# Reading a Binder Interface, One Change at a Time: A Minibinder on a YokE-like PH Domain

The target is a YokE-like PH domain-containing protein from a Flavobacteriales bacterium. The binder is a minibinder of 77 residues.

Target sequence: MLFKTSQNQKKIREELVNICGKAYTLLEKIKYGFYGSPKYLLLNIRPTAFDIDFENYNDLVYCTIEMRTKGSAIYFRHKNEEYVLMSRYNQMSFLNNDGKLEAQVKNYILKLKIADTKAHKKFMQSFMKSRNFSSQ

Starting binder sequence: SNMGKVLSKQQRESLLKFLSNKIEDFEVLEVEKTGEENVFIVYVRDYSEPGKPIYEYEVIFDLEGYVGEVFELRKIN

The binder covers a patch made of a target strand (Ser93 to Asn97), its neighbor Gln104, and the target's last helix with the tail that follows it (Met124 to Ser135). Three parts of the binder reach this patch. In its first helix, Phe18, Asn21 and Lys22 lie over Ser93, Leu95 and Gln104. Its fourth strand, from Gly68 to Glu72, pairs backbone to backbone with target residues Phe94 and Asn96. Between these, a loop carries Asp62, which forms a salt bridge with target Arg131, along with Leu63, Glu64, Tyr66 and Val67.

All the structures and binding outcomes here are computed, not measured, so whether any of these designs truly binds is unknown. Each round tries a change on the reference, the best-predicted design so far. Try to answer each question before reading on.

## 1. Tyr66Pro

Tyr66 sits in the binder's loop, where its side chain rests against target Asn90. Say we engineer Tyr66Pro into the binder. Gain, loss, or no real change in binding?

Prediction: Loss, and a large one. The reference stays as it is. The model finds no reliable placement for this variant, so no new contacts can be read. Proline has neither the aromatic ring nor the hydroxyl of tyrosine, and it stiffens the backbone, which probably disturbs the loop.

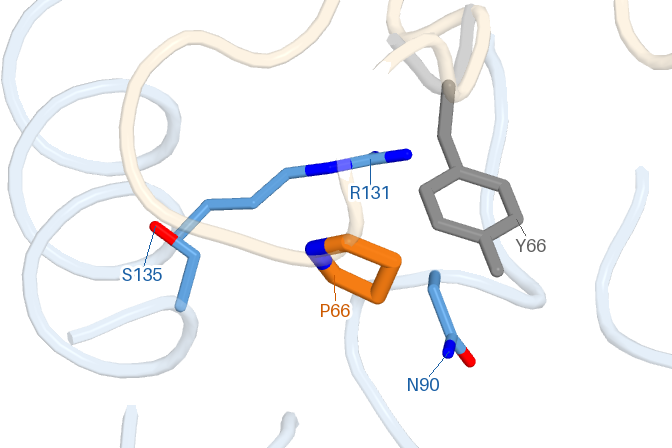
Close-up of Tyr66Pro laid onto the earlier design's pose, with the old side chain in gray, the new one in orange, and target residues Asn90, Arg131 and Ser135 in blue. Dashes in these pictures mark polar contacts in a single prediction; the text counts only contacts that most of the models share.

## 2. Phe18Ile/Asn38Asp

Phe18, in the first helix, touches target Ser93, Leu95 and Gln104, and its backbone hydrogen-bonds to Gln104. Asn38 lies in a loop with no steady contact to the target. Could you say whether, after Phe18Ile/Asn38Asp, the binder attaches to the target better than before?

Prediction: Yes, it attaches better, and this variant becomes the reference. Ile18 keeps every contact Phe18 had, and Asp38 still touches nothing on the target. Elsewhere, the backbone of Val67 gains a hydrogen bond to Ser93, while Tyr57 leaves Leu95. The contacts don't clearly explain the gain, and because the two changes come together, neither can be given the credit.

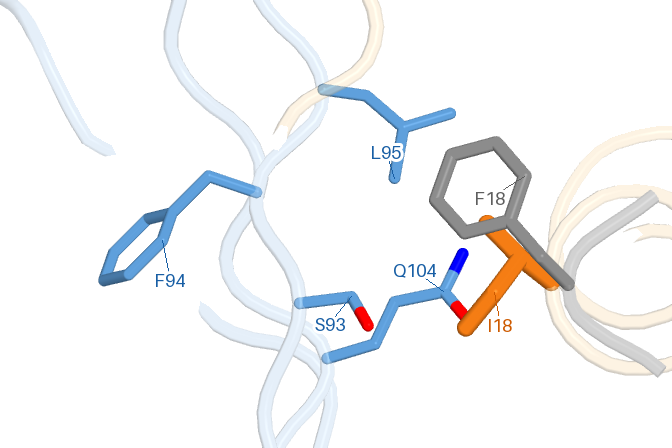
Close-up of Phe18Ile beside target residues Ser93, Phe94, Leu95 and Gln104.

## 3. Lys22His

Lys22 is one turn further along the same helix and lies against target Leu95. Would you kindly tell me whether the Lys22His variant is a gain or a loss for binding, in your view?

Prediction: Seemingly a gain, and a plain one. His22 joins the reference. It stays against Leu95, reaches Glu102 as well, and forms a hydrogen bond with it. A likely reason is that histidine's ring is both flat enough to rest on a leucine and polar enough to bond with an acidic neighbor.

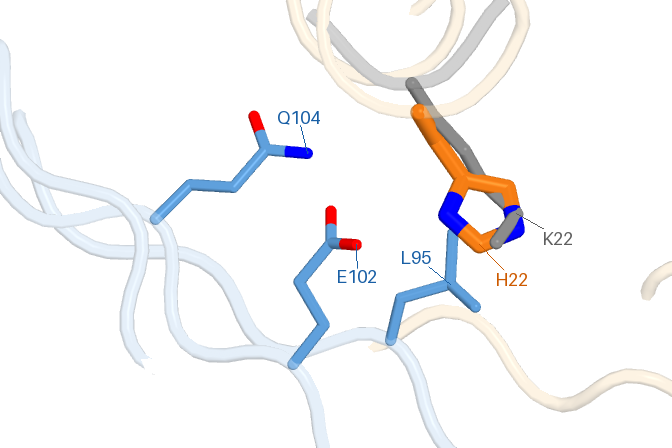
Close-up of Lys22His beside target residues Leu95, Glu102 and Gln104.

## 4. Glu72Ser

Glu72 is in the binder's fourth strand. Its backbone pairs with the backbone of target Asn96, and it also contacts and hydrogen-bonds to Asn97. Say Glu72 becomes serine. Gain, loss, or no real change in binding?

Prediction: No real change, so the reference keeps Glu72. Ser72 holds the backbone pairing with Asn96 and still lies against Asn97, but the hydrogen bond to Asn97 is gone. The pairing, which doesn't depend on the side chain, probably matters more here than that lost bond.

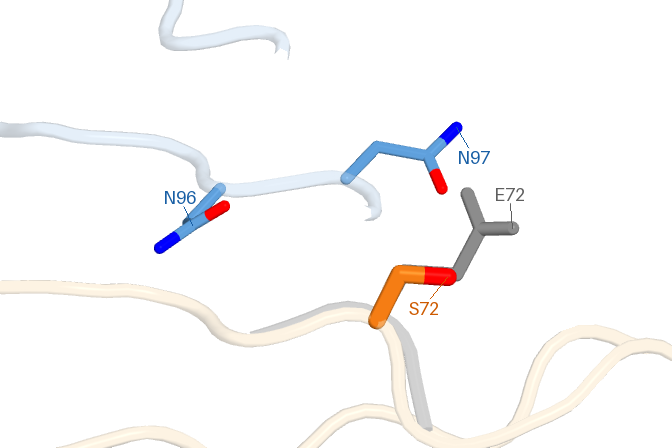
Close-up of Glu72Ser beside target residues Asn96 and Asn97.

## 5. Asp62Gln

Asp62, in the loop, touches target Arg131 and forms a salt bridge with it. Glutamine is longer and carries no charge. After Asp62Gln, does the binder attach to the target better than before?

Prediction: No, it attaches much less well, and the reference is unchanged. The variant has no dependable modelled pose, so its contacts are unknown. Losing the negative charge that faces Arg131 is a likely part of the cost.

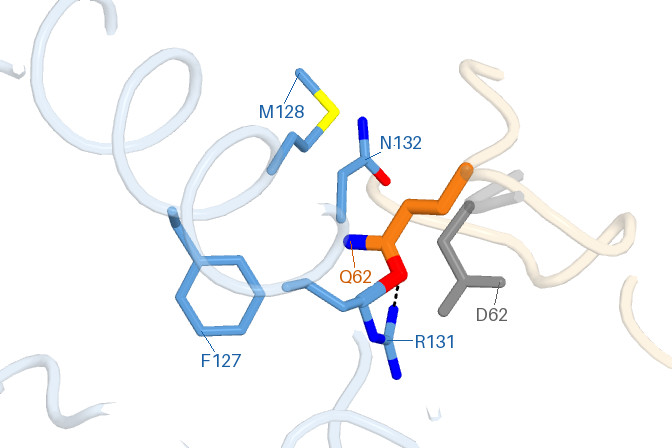
Close-up of Asp62Gln beside target residues Phe127, Met128, Arg131 and Asn132.

## 6. Phe61Ala/Glu64Lys

Phe61, at the end of the third strand, only grazes target Met128. Glu64, in the loop, rests against target Ser135. Is the Phe61Ala/Glu64Lys variant a gain or a loss for binding, in your view?

Prediction: Seemingly a loss, and a severe one. The reference stays put. The model cannot place this variant with any confidence. One change strips away a large aromatic side chain and the other reverses a charge. Either could be responsible, and this round cannot separate them.

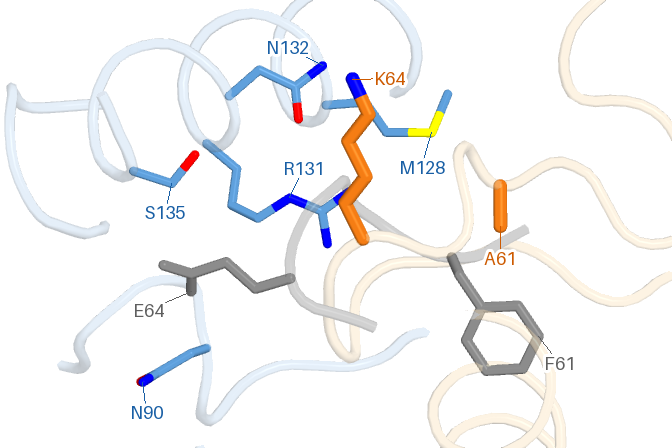
Close-up of Phe61Ala and Glu64Lys beside target residues Asn90, Met128, Arg131, Asn132 and Ser135.

## 7. Glu64Ile

Here Glu64, the loop residue against target Ser135, changes alone, to a greasy isoleucine. Gain, loss, or no real change in binding?

Prediction: Loss, again a large one, and the reference keeps Glu64. This time there is a pose to read, and it has shifted. Ile64 sits against Asn132 instead of Ser135. Asn21 and His22 pick up hydrogen bonds to Ser93, but Ile18 loses its contacts with Gln104, and Asp62 no longer lies against Arg131. An oily side chain probably suits this polar corner poorly.

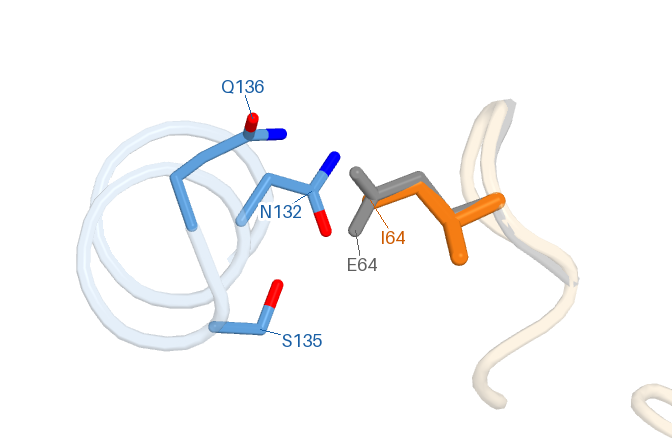
Close-up of Glu64Ile, with the old binder laid onto the new pose, beside target residues Asn132, Ser135 and Gln136.

## 8. His22Lys/Tyr66Asn

His22 lies against target Leu95 and Glu102 and hydrogen-bonds to Glu102. Tyr66 covers target Asn90. The first change puts back the starting lysine, and the second swaps an aromatic ring for a small polar group. With both in place, does the binder attach better than before?

Prediction: No, it attaches far less well, and the reference does not move. No trustworthy pose emerges. Lys22 was present in an earlier reference that was modelled well, so the size of the drop hints that losing the ring at 66 carries much of the cost. Still, no variant here tests Tyr66Asn alone.

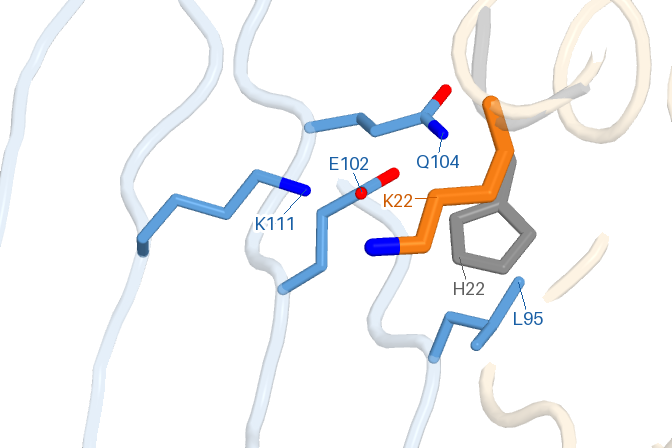
Close-up of His22Lys laid onto the earlier design's pose, beside target residues Leu95, Glu102, Gln104 and Lys111.

## 9. Glu64Asn

Glu64 still rests against target Ser135. Asparagine is shorter and uncharged, but remains polar. Is the Glu64Asn variant a gain or a loss for binding, in your view?

Prediction: Seemingly neither; a wash. The reference keeps Glu64. Asn64 forms a hydrogen bond with Ser135, and Glu69 gains one to Asn96. A polar side chain beside a serine seems to be enough here, with or without a charge.

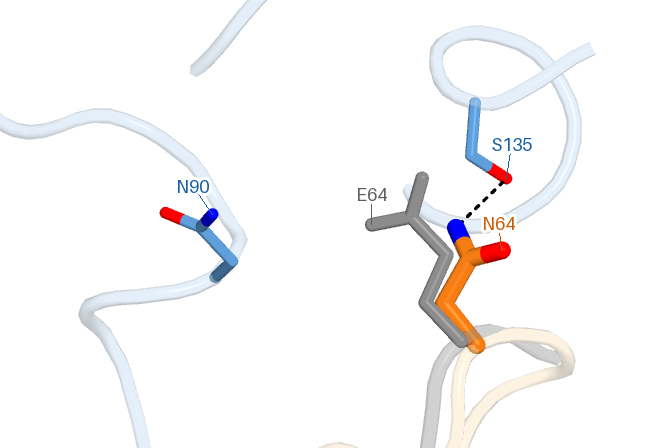
Close-up of Glu64Asn beside target residues Asn90 and Ser135.

## 10. Glu72Thr

Back to the fourth strand, where Glu72 pairs through its backbone with target Asn96 and both touches and hydrogen-bonds to Asn97. Say threonine takes its place. Gain, loss, or no real change?

Prediction: No real change, and the reference stands. Thr72 keeps the backbone pairing and the contact with Asn97, without the hydrogen bond to Asn97. As with serine, the backbone probably does most of the work.

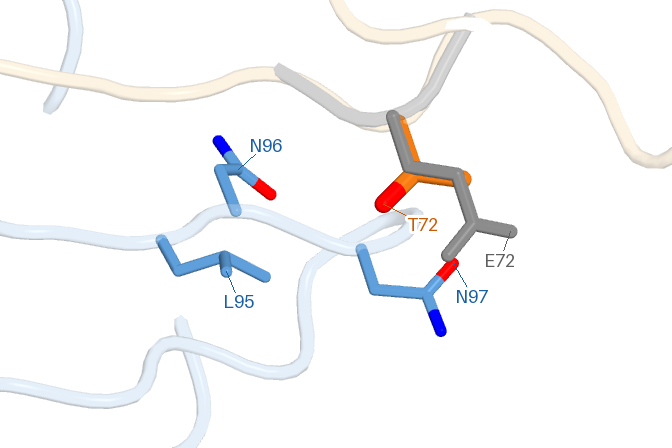
Close-up of Glu72Thr beside target residues Leu95, Asn96 and Asn97.

## 11. Leu63Tyr/Gly68Asn

Leu63, in the loop, lies against target Asn132, and its backbone hydrogen-bonds to that residue. Gly68 opens the fourth strand by pairing backbone to backbone with target Phe94. Both changes add bulk. After Leu63Tyr/Gly68Asn, does the binder attach better?

Prediction: No, it attaches much worse, and the reference is kept. The modelled pose is too uncertain to show any contacts. Extra bulk at positions held close to the target is a plausible cause, but the pair leaves open which change does the harm.

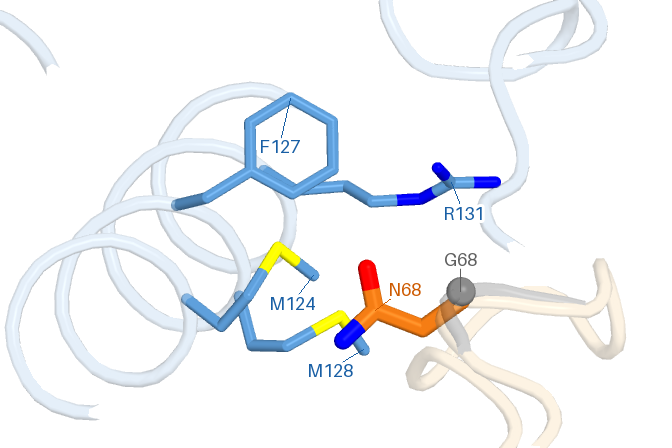
Close-up of Gly68Asn laid onto the earlier design's pose, beside target residues Met124, Phe127, Met128 and Arg131.

## 12. Ile18Phe/Gly68Ala

Ile18 touches target Ser93 and Gln104, with a backbone hydrogen bond to Gln104. Gly68 pairs with the backbone of Phe94. One change brings back the starting phenylalanine, and the other adds a single methyl group. Gain or loss, in your view?

Prediction: Seemingly neither, so the reference remains. Phe18 keeps its predecessor's contacts and reaches Leu95, where Tyr57 joins it. Ala68 keeps the strand pairing and touches Met128 and Arg131. Against that, Val67 loses its contacts with Ser93, and Glu69 leaves Phe94. The new contacts and the lost ones may simply offset each other.

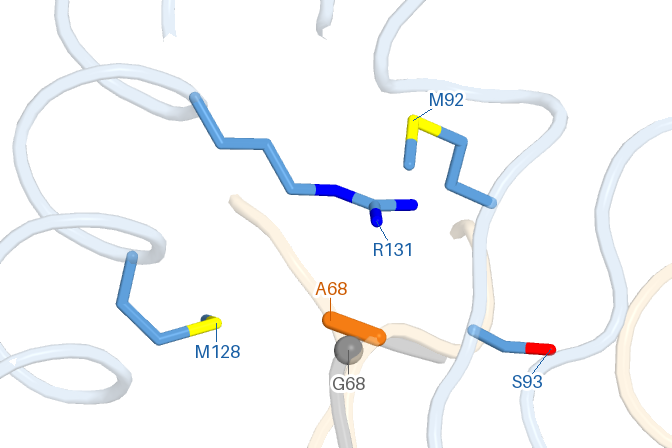
Close-up of Gly68Ala beside target residues Met92, Ser93, Met128 and Arg131.

## 13. Glu69Ile

Glu69, in the fourth strand, lies against target Phe94 and Met124 and hydrogen-bonds to His120. Isoleucine would give up that bond and the charge. Say we make the change. Gain, loss, or no real change in binding?

Prediction: Gain, a plain one, and Ile69 enters the reference. It settles against Met124 and Met128, and nearby Ile60 now meets Met128 too. Val67 loses its side-chain contact with Ser93. The likely reason is that a greasy side chain suits the two methionines better than a charged one.

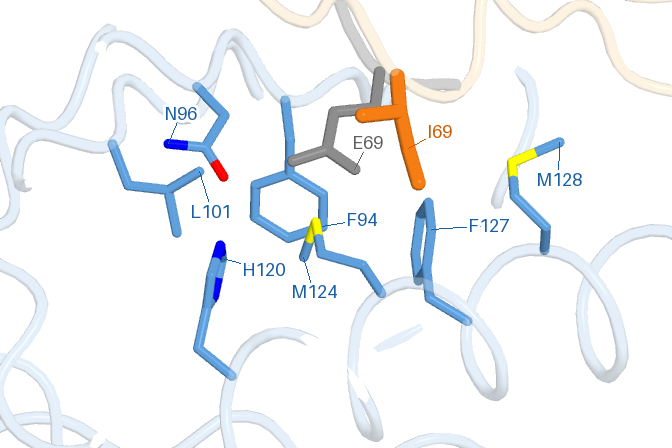
Close-up of Glu69Ile beside target residues Phe94, Asn96, Leu101, His120, Met124, Phe127 and Met128.

## 14. Glu64Pro

The loop position beside target Ser135 comes up again, with Glu64 giving way to proline. Does the binder attach to the target better than before?

Prediction: No, far less well, and the reference holds. The model offers no pose worth reading. Proline cannot supply a polar side chain for Ser135, and its rigid ring may also distort the loop.

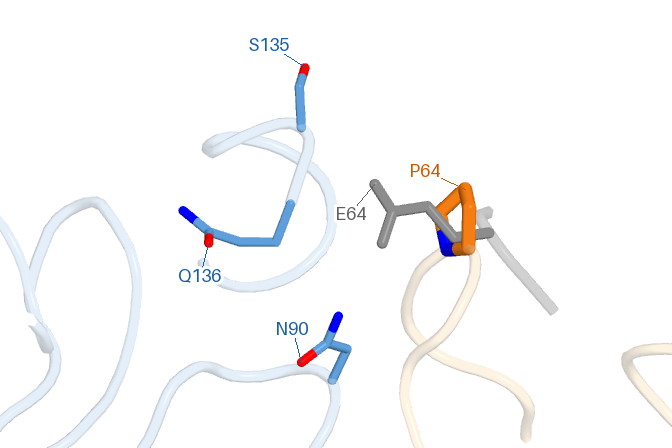
Close-up of Glu64Pro laid onto the earlier design's pose, beside target residues Asn90, Ser135 and Gln136.

## 15. Lys17Arg

Lys17, in the first helix, makes only marginal contact with target Gln104. Arginine keeps the positive charge. Is the Lys17Arg variant a gain or a loss, in your view?

Prediction: Seemingly neither; binding is expected to be about the same, and the reference keeps Lys17. Arg17 has the same faint contact with Gln104. A like-for-like charge at the rim of the interface gives little reason for a shift.

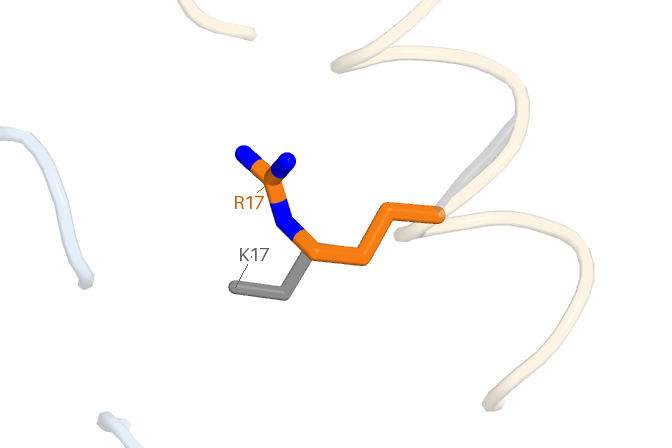
Close-up of Lys17Arg, where no target residue is close enough to be drawn.

## 16. Glu72Gln

Glu72 once more, with its backbone pairing to target Asn96 and its contact and hydrogen bond to Asn97. Glutamine is nearly the same shape but uncharged. Gain, loss, or no real change?

Prediction: No real change, and the reference is unaltered. Gln72 keeps all of these contacts, and the backbone of Val70 gains a hydrogen bond to Asn96. The charge at position 72 therefore seems to contribute little.

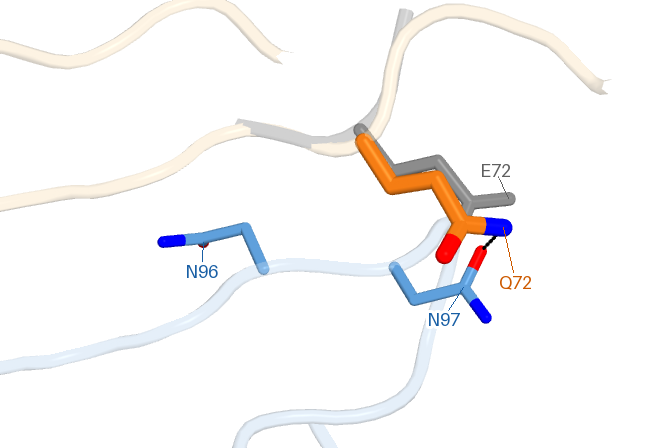
Close-up of Glu72Gln beside target residues Asn96 and Asn97.

## 17. Asp62Glu

Asp62 still holds its salt bridge with target Arg131. Glutamate carries the same charge on a side chain one carbon longer. After Asp62Glu, does the binder attach better than before?

Prediction: No, it attaches much less well, and the reference stays. No firm pose comes out of the model. Since the charge is kept, charge alone cannot be what this position needs. The extra length is the likely problem.

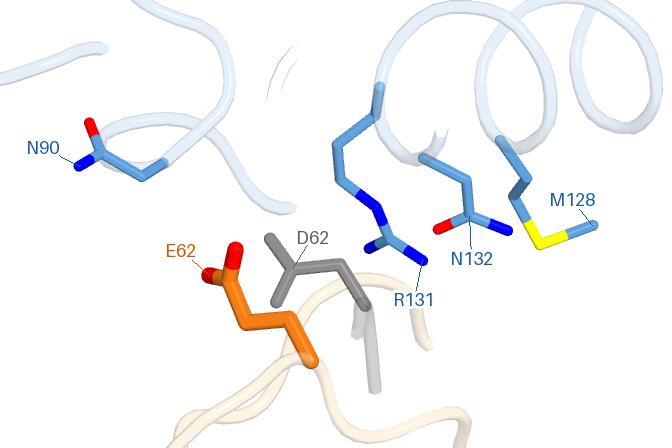
Close-up of Asp62Glu beside target residues Asn90, Met128, Arg131 and Asn132.

## What this target wants from a binder

The best design overall is the reference after Glu69Ile. It carries Phe18Ile, Asn38Asp, Lys22His and Glu69Ile, and it is predicted to bind far better than the start, with a confidently modelled interface.

Final binder sequence: SNMGKVLSKQQRESLLKILSNHIEDFEVLEVEKTGEEDVFIVYVRDYSEPGKPIYEYEVIFDLEGYVGIVFELRKIN

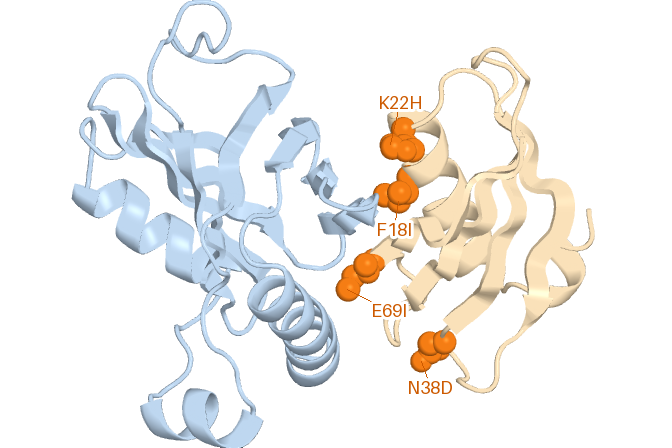
The whole final complex, with the target in pale blue, the binder in pale orange, and the side chains that differ from the start shown as orange spheres.

The predictions favor a binder strand that pairs with the target's edge at Phe94 and Asn96. Along it, position 69 favors a greasy side chain facing Met124 and Met128, while position 72 accepts glutamate, glutamine, serine or threonine, because its backbone contact persists in all four. Position 68 may tolerate alanine, seen only alongside a second change. Asparagine there is doubtful, as it failed together with Leu63Tyr.

In the helix, position 22 favors histidine, which meets both Leu95 and Glu102. Position 18 appears to work with either isoleucine or phenylalanine, though neither swap was tested alone.

The loop is the least forgiving part. Position 62 favors aspartate for Arg131, as both the uncharged glutamine and the longer glutamate are predicted to be very costly. Position 64 favors a polar side chain such as glutamate or asparagine near Ser135. Isoleucine and proline are best avoided there, and lysine is suspect, though it was tried only with Phe61Ala. Position 66 favors keeping tyrosine over Asn90: proline is predicted to do badly, and asparagine did so in company with another change.